The target is a DUF1877 domain-containing protein from Pseudomonadota: MGMAACFVAVDPDSLHKLQQSPALLEGFLYPDDGDSEPPNYIDVDKAWHGIHFMLTGTDYGGAEPLSLAVLGGKEIGDDVGYGPARVLEPAQVQAVAAALATISEQDFRSRFAPQAMEAADIYPAIIWVRDGQEALDYVATYYVELASFYAAAAARGDGAILWLC

The starting design is a 90-residue minibinder: QLFFPESLRNWDEVLWWEDEYFNHHNSEYGRFYAFLARNPEVRRAHRRLRRLARRYFRRRAHGPDDDRMTPAERRAFLAFYRLLLAAAAR

This is the structural model for those sequences.
């Protein structure tokens, strides 16, 4: 399966309750009804690290608000796969959405730097140089979905929960 | 090992089969990650399967070491596999 990045938009009242009672988090992210996704959920498959690098120019961290989009937020609860989930408050979601709105798919694609991404050990480590345009098309497809997720979440006044799984 | 995915009944077999397509990038369907990006219906079905796999890992961590898929999990796998075949035939 590898490491995938998952995102759910959460209304402020529900987000507050989860922050006060982190034990509820796992059931919220993985409801007993395993045939359905939670509302306002996406994942970007293994594209998360490539998206982060192309937005920020670095493997981890970087300048806010773009650094928040994939790997930011405050840790909440216990390990849910590859570490704890992270919370973005509604104001952080709005800042991310506003920043992503200035970066078209074309602008995002122009940031593709396969040699730099390989040198930075961007996950999955070998595909950037090896697969070239095909890897770019992959990461750009998921960038468009992620930008749409943040736009919709911001419009609703939601916060977000991000996790690697 | 198994080349007929419709015979798979256990999570460890399905995950191994799926891993061969993702991590090796030289599957019958080309580079599997790129194939999913081009085929939204396959991508959605794969997303559902992945959520069920995470529930299996949670279940395994807390209880008996039984990797057999439930009927619902198996239906999700077969739905994904059938969509994959249909998309690959185009």
């Amino acid at each position: 399966m590898g490491m995938a990045a998952c995102f759910v938009a959460v209304d402020p009242d529900s987000l507050h309750k989860l922050q006060q009672s982190p034990a509820l988090l796992e059931g919220f992210l993985y409801p007993d009804d395993g045939d359905s996704e939670p509302p306002n959920y996406i994942d970007v498959d293994k594209a998360w690290h490539g998206i982060h690098f192309m937005l920020t120019g670095t493997d981890y961290g970087g300048a806010e608000p773009l650094s928040l989009a994939v790997l930011g937020g405050k840790e909440i609860g216990d390990d849910v796969g590859y570490g704890p989930a992270r919370v973005l408050e509604p104001a952080q979601v709005q800042a991310v959405a506003a920043a992503l709105a200035t970066i078209s798919e074309q602008d995002f694609r122009s940031r593709f730097a396969p040699q730099a991404m390989e040198a930075a050990d961007i996950y999955p480590a070998i595909i950037w140089v090896r697969d070239g345009q095909e890897a770019l098309d992959y990461v750009a497809t998921y960038y468009v979905e992620l930008a749409s997720f943040y736009a919709a979440a911001a419009a609703r006044g939601d916060g977000a929960i991000l996790w690697l799984c | 090992q198994l080349f007929f995915p419709e015979s798979l009944r256990n999570w460890d077999e399905v995950l191994w089969w799926e891993d061969e397509y993702f991590n090796h990038h030289n599957s019958e369907y080309g580079r599997f990650y790129a194939f999913l990006a081009r085929n939204p219906e396959v991508r959605r079905a794969h997303r559902r399967l992945r959520r069920l796999a995470r529930r299996y890992f949670r279940r395994r961590a807390h209880g008996p070491d039984d990797d057999r898929m439930t009927p619902a999990e198996r239906r999700a796998f077969l739905a994904f596999y059938r969509l994959l075949l249909a998309a690959a035939a185009r």

The site spans the target's N-terminus, a loop and strand running from about Tyr30 to Asp45, and a helical surface from Ile127 to Glu145. It mixes acidic side chains with tyrosines, and the binder meets it mainly with its second and third helices. All structures and changes in binding described here come from computation, not experiment. Each design makes substitutions in the template, the best binder so far, and is compared with it.

The first design, R47F, comes out behind in the prediction. Arg47, on the binder's third helix, forms salt bridges with the target's Asp43 and Glu145, hydrogen-bonds to the Asp43 backbone and lies against Glu37 and Tyr41. Phenylalanine has neither the charge nor the hydrogen-bond donors, which probably explains why the variant cannot be placed reliably on the target.

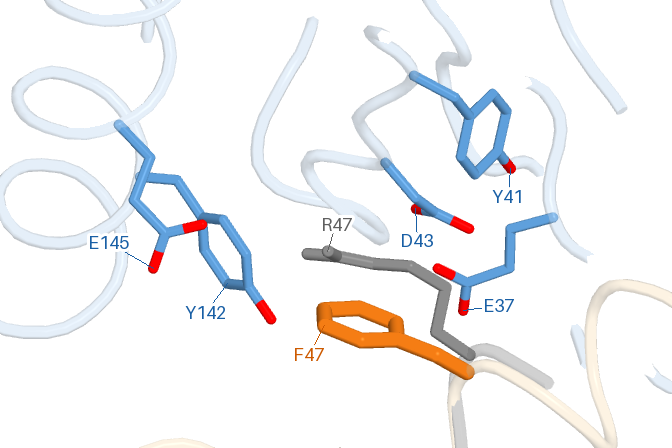
R47F beside the target's Asp43, Tyr41 and Glu145, with the old side chain gray, the new one orange and target residues blue. Throughout, dashed lines are the polar contacts of just the one model drawn; some don't hold up in repeat predictions, and the text doesn't count them.

L15N with R51E is computed to be unfavorable. The binder's Leu15 touches the target's Met1, while its Arg51 hydrogen-bonds to the backbone of Leu29 and rests on Glu37, Pro38 and Tyr41. The variant has no convincing bound structure. A carboxylate near the target's Glu37 is suspect, but this pair cannot apportion the blame.

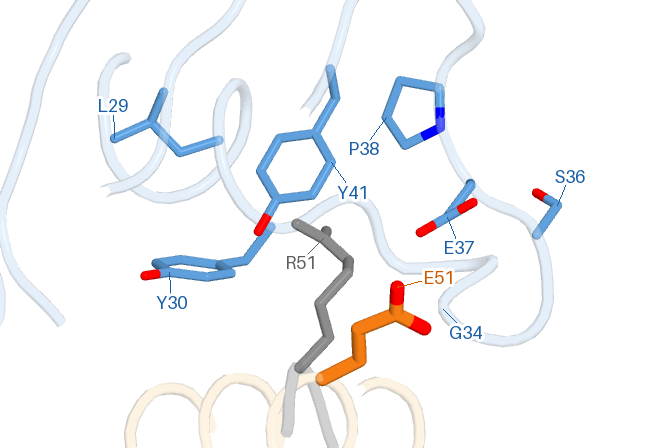
R51E among the target's Leu29, Glu37, Pro38 and Tyr41.

With N10V, predicted affinity increases, and this design becomes the template. Position 10 lies in a binder loop, where neither side chain keeps contact with the target. The binder's Arg54 gains a hydrogen bond to the backbone of the target's Val80, so the effect may be indirect.

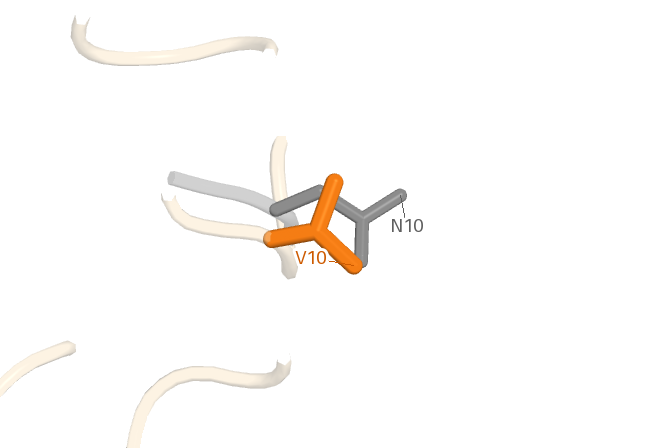
N10V, with no target residue near enough to draw.

Combining R43E and R47D is predicted to be strongly deleterious. The binder's Arg43 lies on the target's Tyr142 and pairs with Glu145, and Arg47 pairs with both Asp43 and Glu145. Reversing both charges presumably turns attraction into repulsion, and no dependable complex emerges.

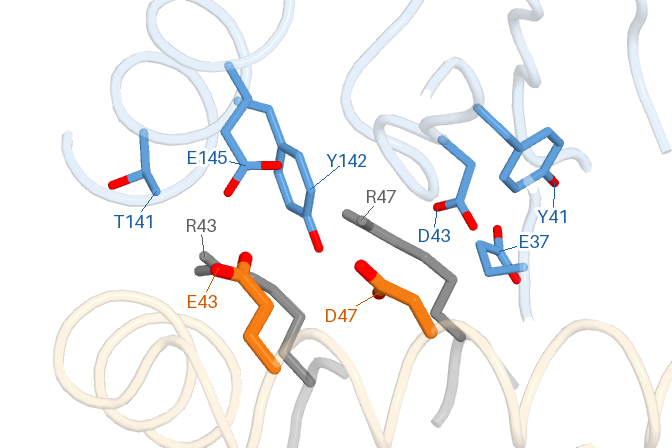
R43E and R47D facing the target's Asp43, Tyr142 and Glu145.

R43Y falls far behind in the prediction. Tyrosine might in principle pack against the target's Tyr142, but it cannot replace the salt bridge to Glu145, and the binder's placement becomes uncertain. Simply removing the positive charge appears to be enough to do damage.

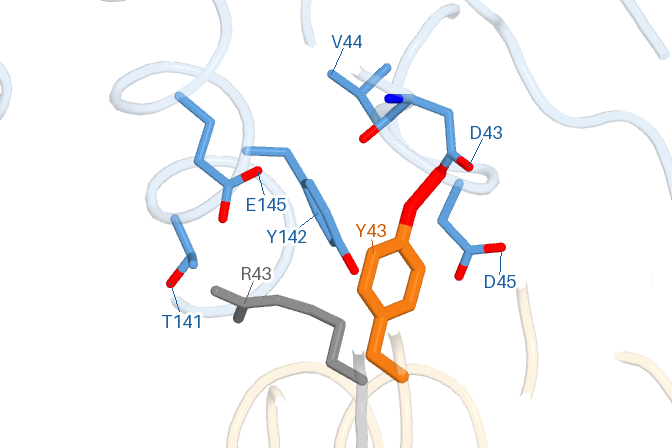
R43Y near the target's Thr141, Tyr142 and Glu145.

For R51E alone, predicted affinity decreases sharply, with no well-defined binding mode. Glutamate cannot donate the hydrogen bond to the target's Leu29 backbone, and it would bring negative charge close to Glu37. This substitution could therefore account for the earlier result with L15N, whose own effect remains unknown.

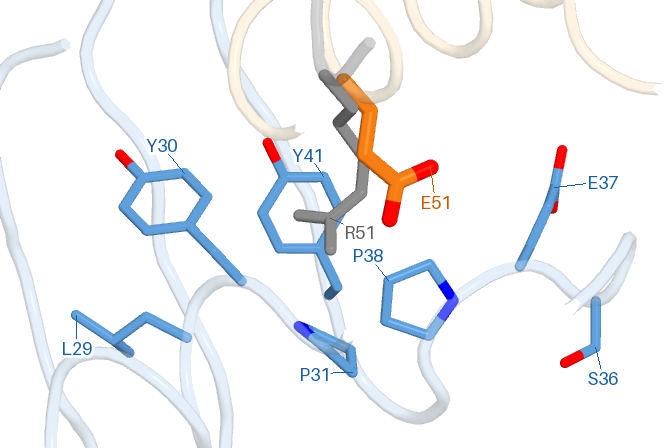
R51E with the target's Leu29, Glu37, Pro38 and Tyr41.

A53F is predicted to be neutral, so the template stays. On the binder's third helix, alanine only grazes the target's Met1, whereas phenylalanine packs against it. The binder's Arg47 also picks up contact with the target's Ile42, while Arg54 loses its bond to Val80, and these changes may cancel.

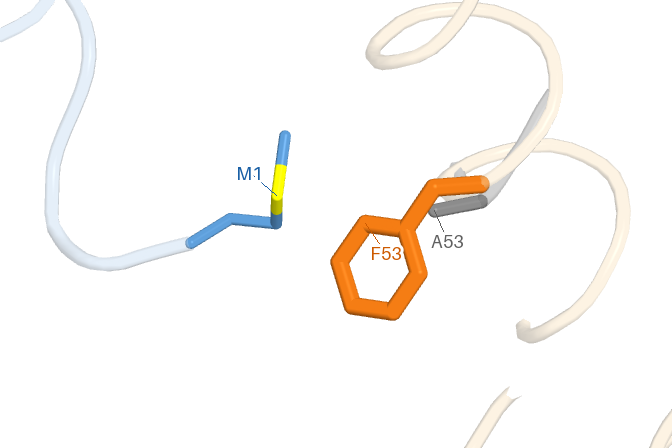
A53F next to the target's Met1.

H25Q together with R58L leaves predicted affinity about the same and is not adopted. Glutamine in the binder's loop touches the target's Arg130 just as histidine does. Leu58 still lies against the target's Glu26 and Tyr30 but gives up arginine's salt bridge to the former and backbone hydrogen bond to the latter, which suggests that these are dispensable.

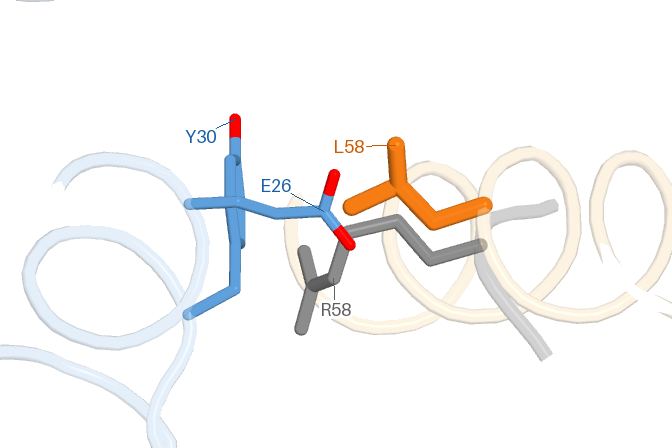
R58L alongside the target's Glu26 and Tyr30.

The pair L52H and R58A comes out level with the template, which is retained. Where the binder's Leu52 has no persistent contact, histidine reaches the target's Gly34 and hydrogen-bonds to Asp35. Ala58 lets go of the target's Glu26 and Tyr30, although the binder's Arg55 now bonds to the Tyr30 backbone. Gains may offset losses, or neither position may matter much.

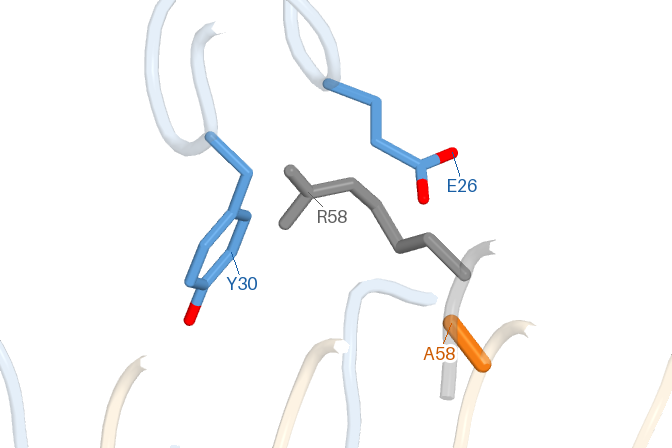
R58A opposite the target's Glu26 and Tyr30.

A34R with H46F is computed to be favorable, and both pass into the template. Ala34, on the binder's second helix, packs against the target's Glu134, which arginine only brushes in this model. Phe46, on the third helix, keeps histidine's faint contact with the target's Asp45 and loses that with Met1. Added positive charge may suit the acidic surface, but the contacts explain little, and neither substitution can be credited alone.

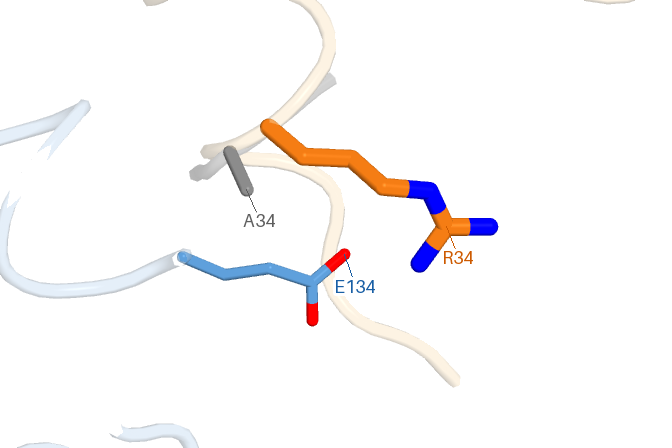
A34R beside the target's Glu134.

F57R comes out ahead in the prediction and is carried forward. The binder's Phe57 rests on the target's Met1, whereas arginine finds no lasting partner, and the neighboring Arg58 slips off the target's Tyr30. Lost contacts do not explain a gain; longer-range attraction to the acidic site is one possibility.

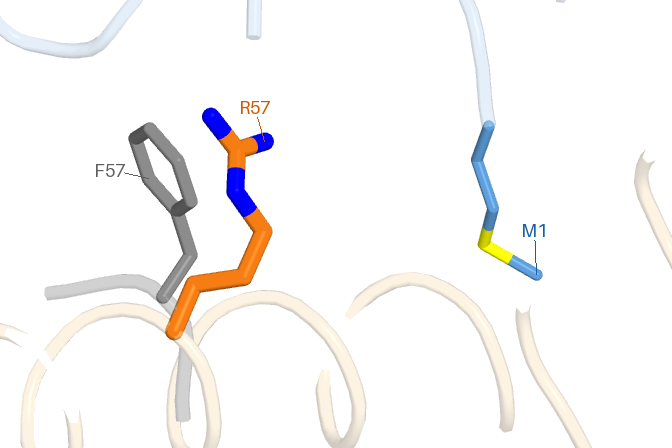
F57R near the target's Met1.

R58H makes no appreciable difference to predicted affinity, and the template stands. The salt bridge to the target's Glu26 dwindles to a glancing contact, and the binder's Asn23 loses a hydrogen bond to the target's Lys46. As with leucine and alanine, position 58 seems to manage without its charge.

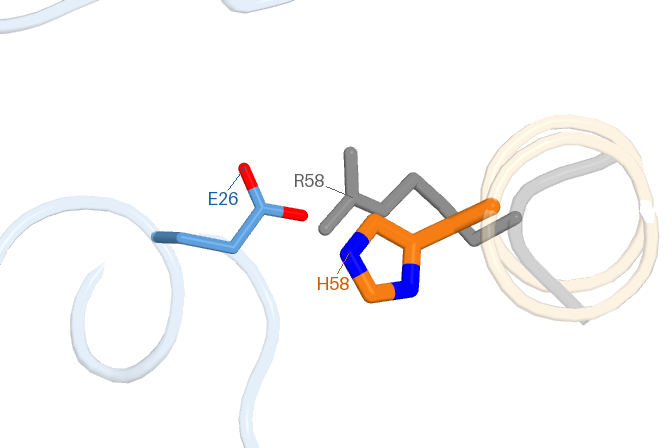
R58H next to the target's Glu26.

L49F is computed to be highly unfavorable. Leu49, on the binder's third helix, packs against the target's Met1, and with phenylalanine there is no credible bound arrangement. The ring may be too bulky for this spot or may disturb the binder's own packing; the contacts cannot say which.

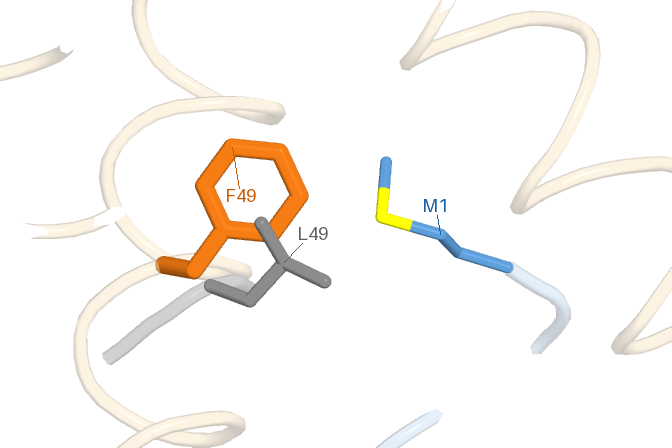
L49F by the target's Met1.

N23T is predicted to be strongly beneficial and gives the new template. In the loop after the binder's first helix, Asn23 hydrogen-bonds to the target's Lys46. Threonine instead packs against Pro124 and Ile127, while its backbone hydrogen-bonds to Arg130. Elsewhere, the binder's Phe22 settles onto the target's Asp45, Arg51 gains a hydrogen bond to Tyr41, and Leu49 leaves Met1. Threonine's methyl group plausibly suits the nonpolar patch and helps seat the loop.

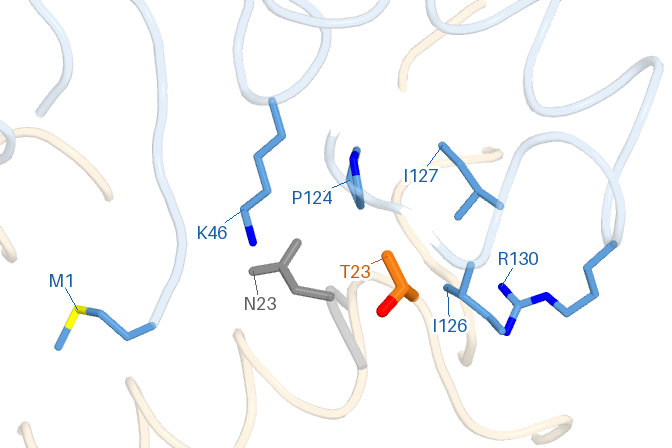
N23T among the target's Lys46, Pro124, Ile127 and Arg130.

With R47N and R57V, predicted affinity decreases steeply, and the complex is no longer modelled with confidence. The binder's Arg57 only skims the target's Met1 and Cys165, whereas Arg47 lies across Tyr41 and Ile42 and bridges Asp43 and Glu145. Short, uncharged asparagine is the likelier cause, given the other replacements at 47, though valine may contribute.

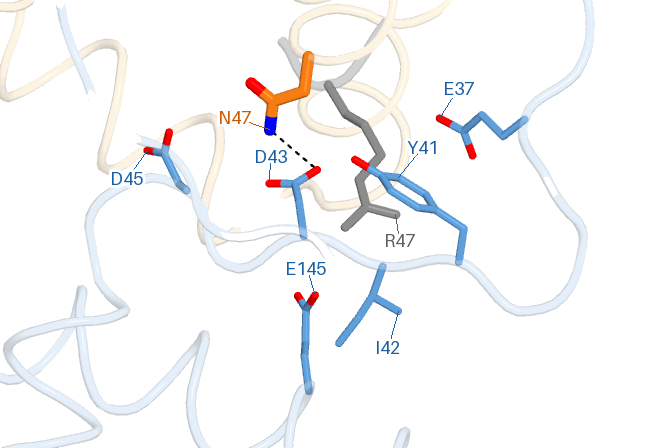
R47N facing the target's Tyr41, Ile42, Asp43 and Glu145.

H25Q on its own comes out far behind in the prediction, with no reliable placement. The binder's His25 has no stable target contact in this template, so the interface offers no explanation. The same substitution was tolerated earlier alongside R58L, so its effect may depend on context, perhaps on how the loop sits with Thr23.

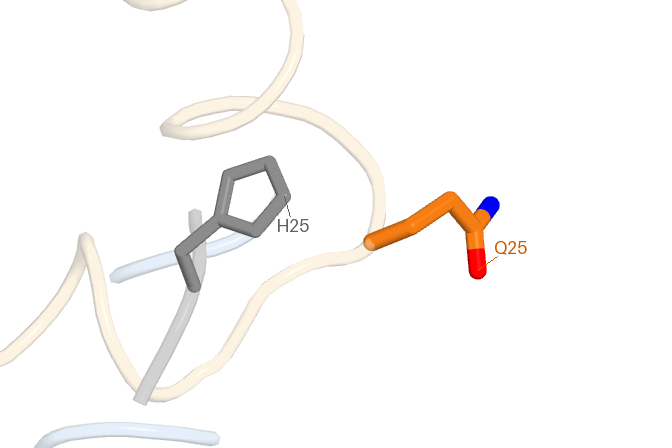
H25Q laid onto the earlier design's pose, with no target residue close enough to draw.

A61R is predicted to be markedly deleterious. Ala61, on the binder's third helix, stays clear of the target, and arginine just reaches Glu26. The binder's Arg54 gains contact with the target's Cys165, and Arg58 with Glu26. However, its Phe22 leaves the target's Asp45, and Thr23 loses both Ile127 and the bond to Arg130. The binder seems to shift, sacrificing contacts that came with N23T.

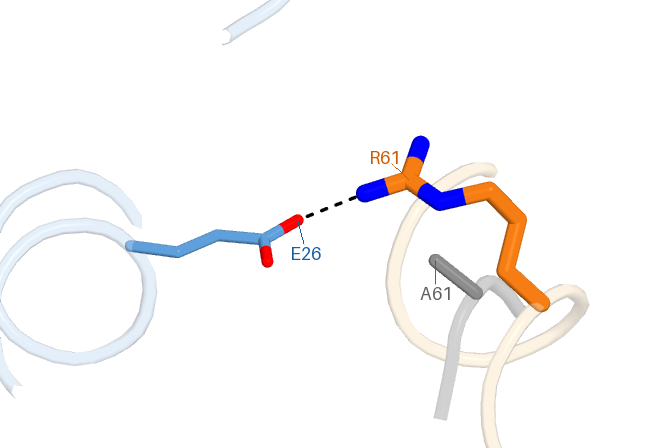
A61R near the target's Glu26, with the old binder laid onto the new pose.

The best design overall carries N10V, N23T, A34R, H46F and F57R: QLFFPESLRVWDEVLWWEDEYFTHHNSEYGRFYRFLARNPEVRRAFRRLRRLARRYRRRRAHGPDDDRMTPAERRAFLAFYRLLLAAAAR

It comes out far ahead of the starting design in the prediction, and its interface is modelled with confidence. In this model, the binder's Arg34 does form a salt bridge with the target's Glu134.

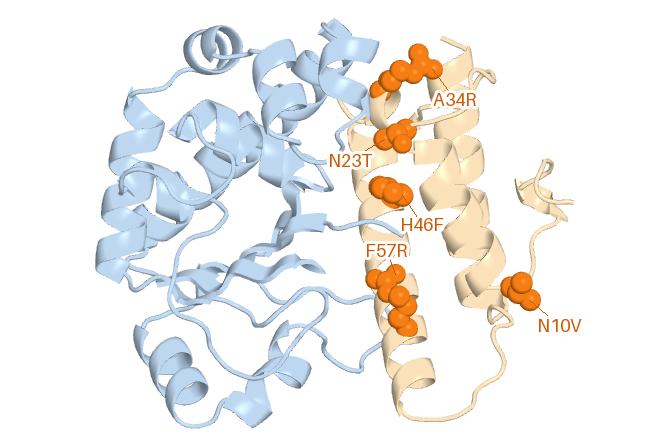
The final complex, with the target pale blue, the binder pale orange and side chains that differ from the start as orange spheres.

For this target, the predictions favor long, positively charged side chains along the binder's third helix: Arg43 for the target's Glu145, Arg47 for Asp43 and Glu145, and Arg51 for the Leu29 backbone and Tyr41. They also favor threonine at binder position 23, against the target's Pro124 and Ile127. The binder's Arg50, paired with the target's Asp43 and Asp45, and its Tyr33, on Ile127 and Tyr138, look important but are untested. Val10, Arg57 and the Arg34 and Phe46 pair are worth keeping, for less clear reasons, while position 58 is permissive.

The predictions argue against acidic or uncharged replacements for the central arginines, phenylalanine at 49, and glutamine at 25 in the final setting. Nor do they reward positive charge everywhere, as arginine at 61 shows: a new contact at the edge seems a poor trade if it unseats the loop around Thr23.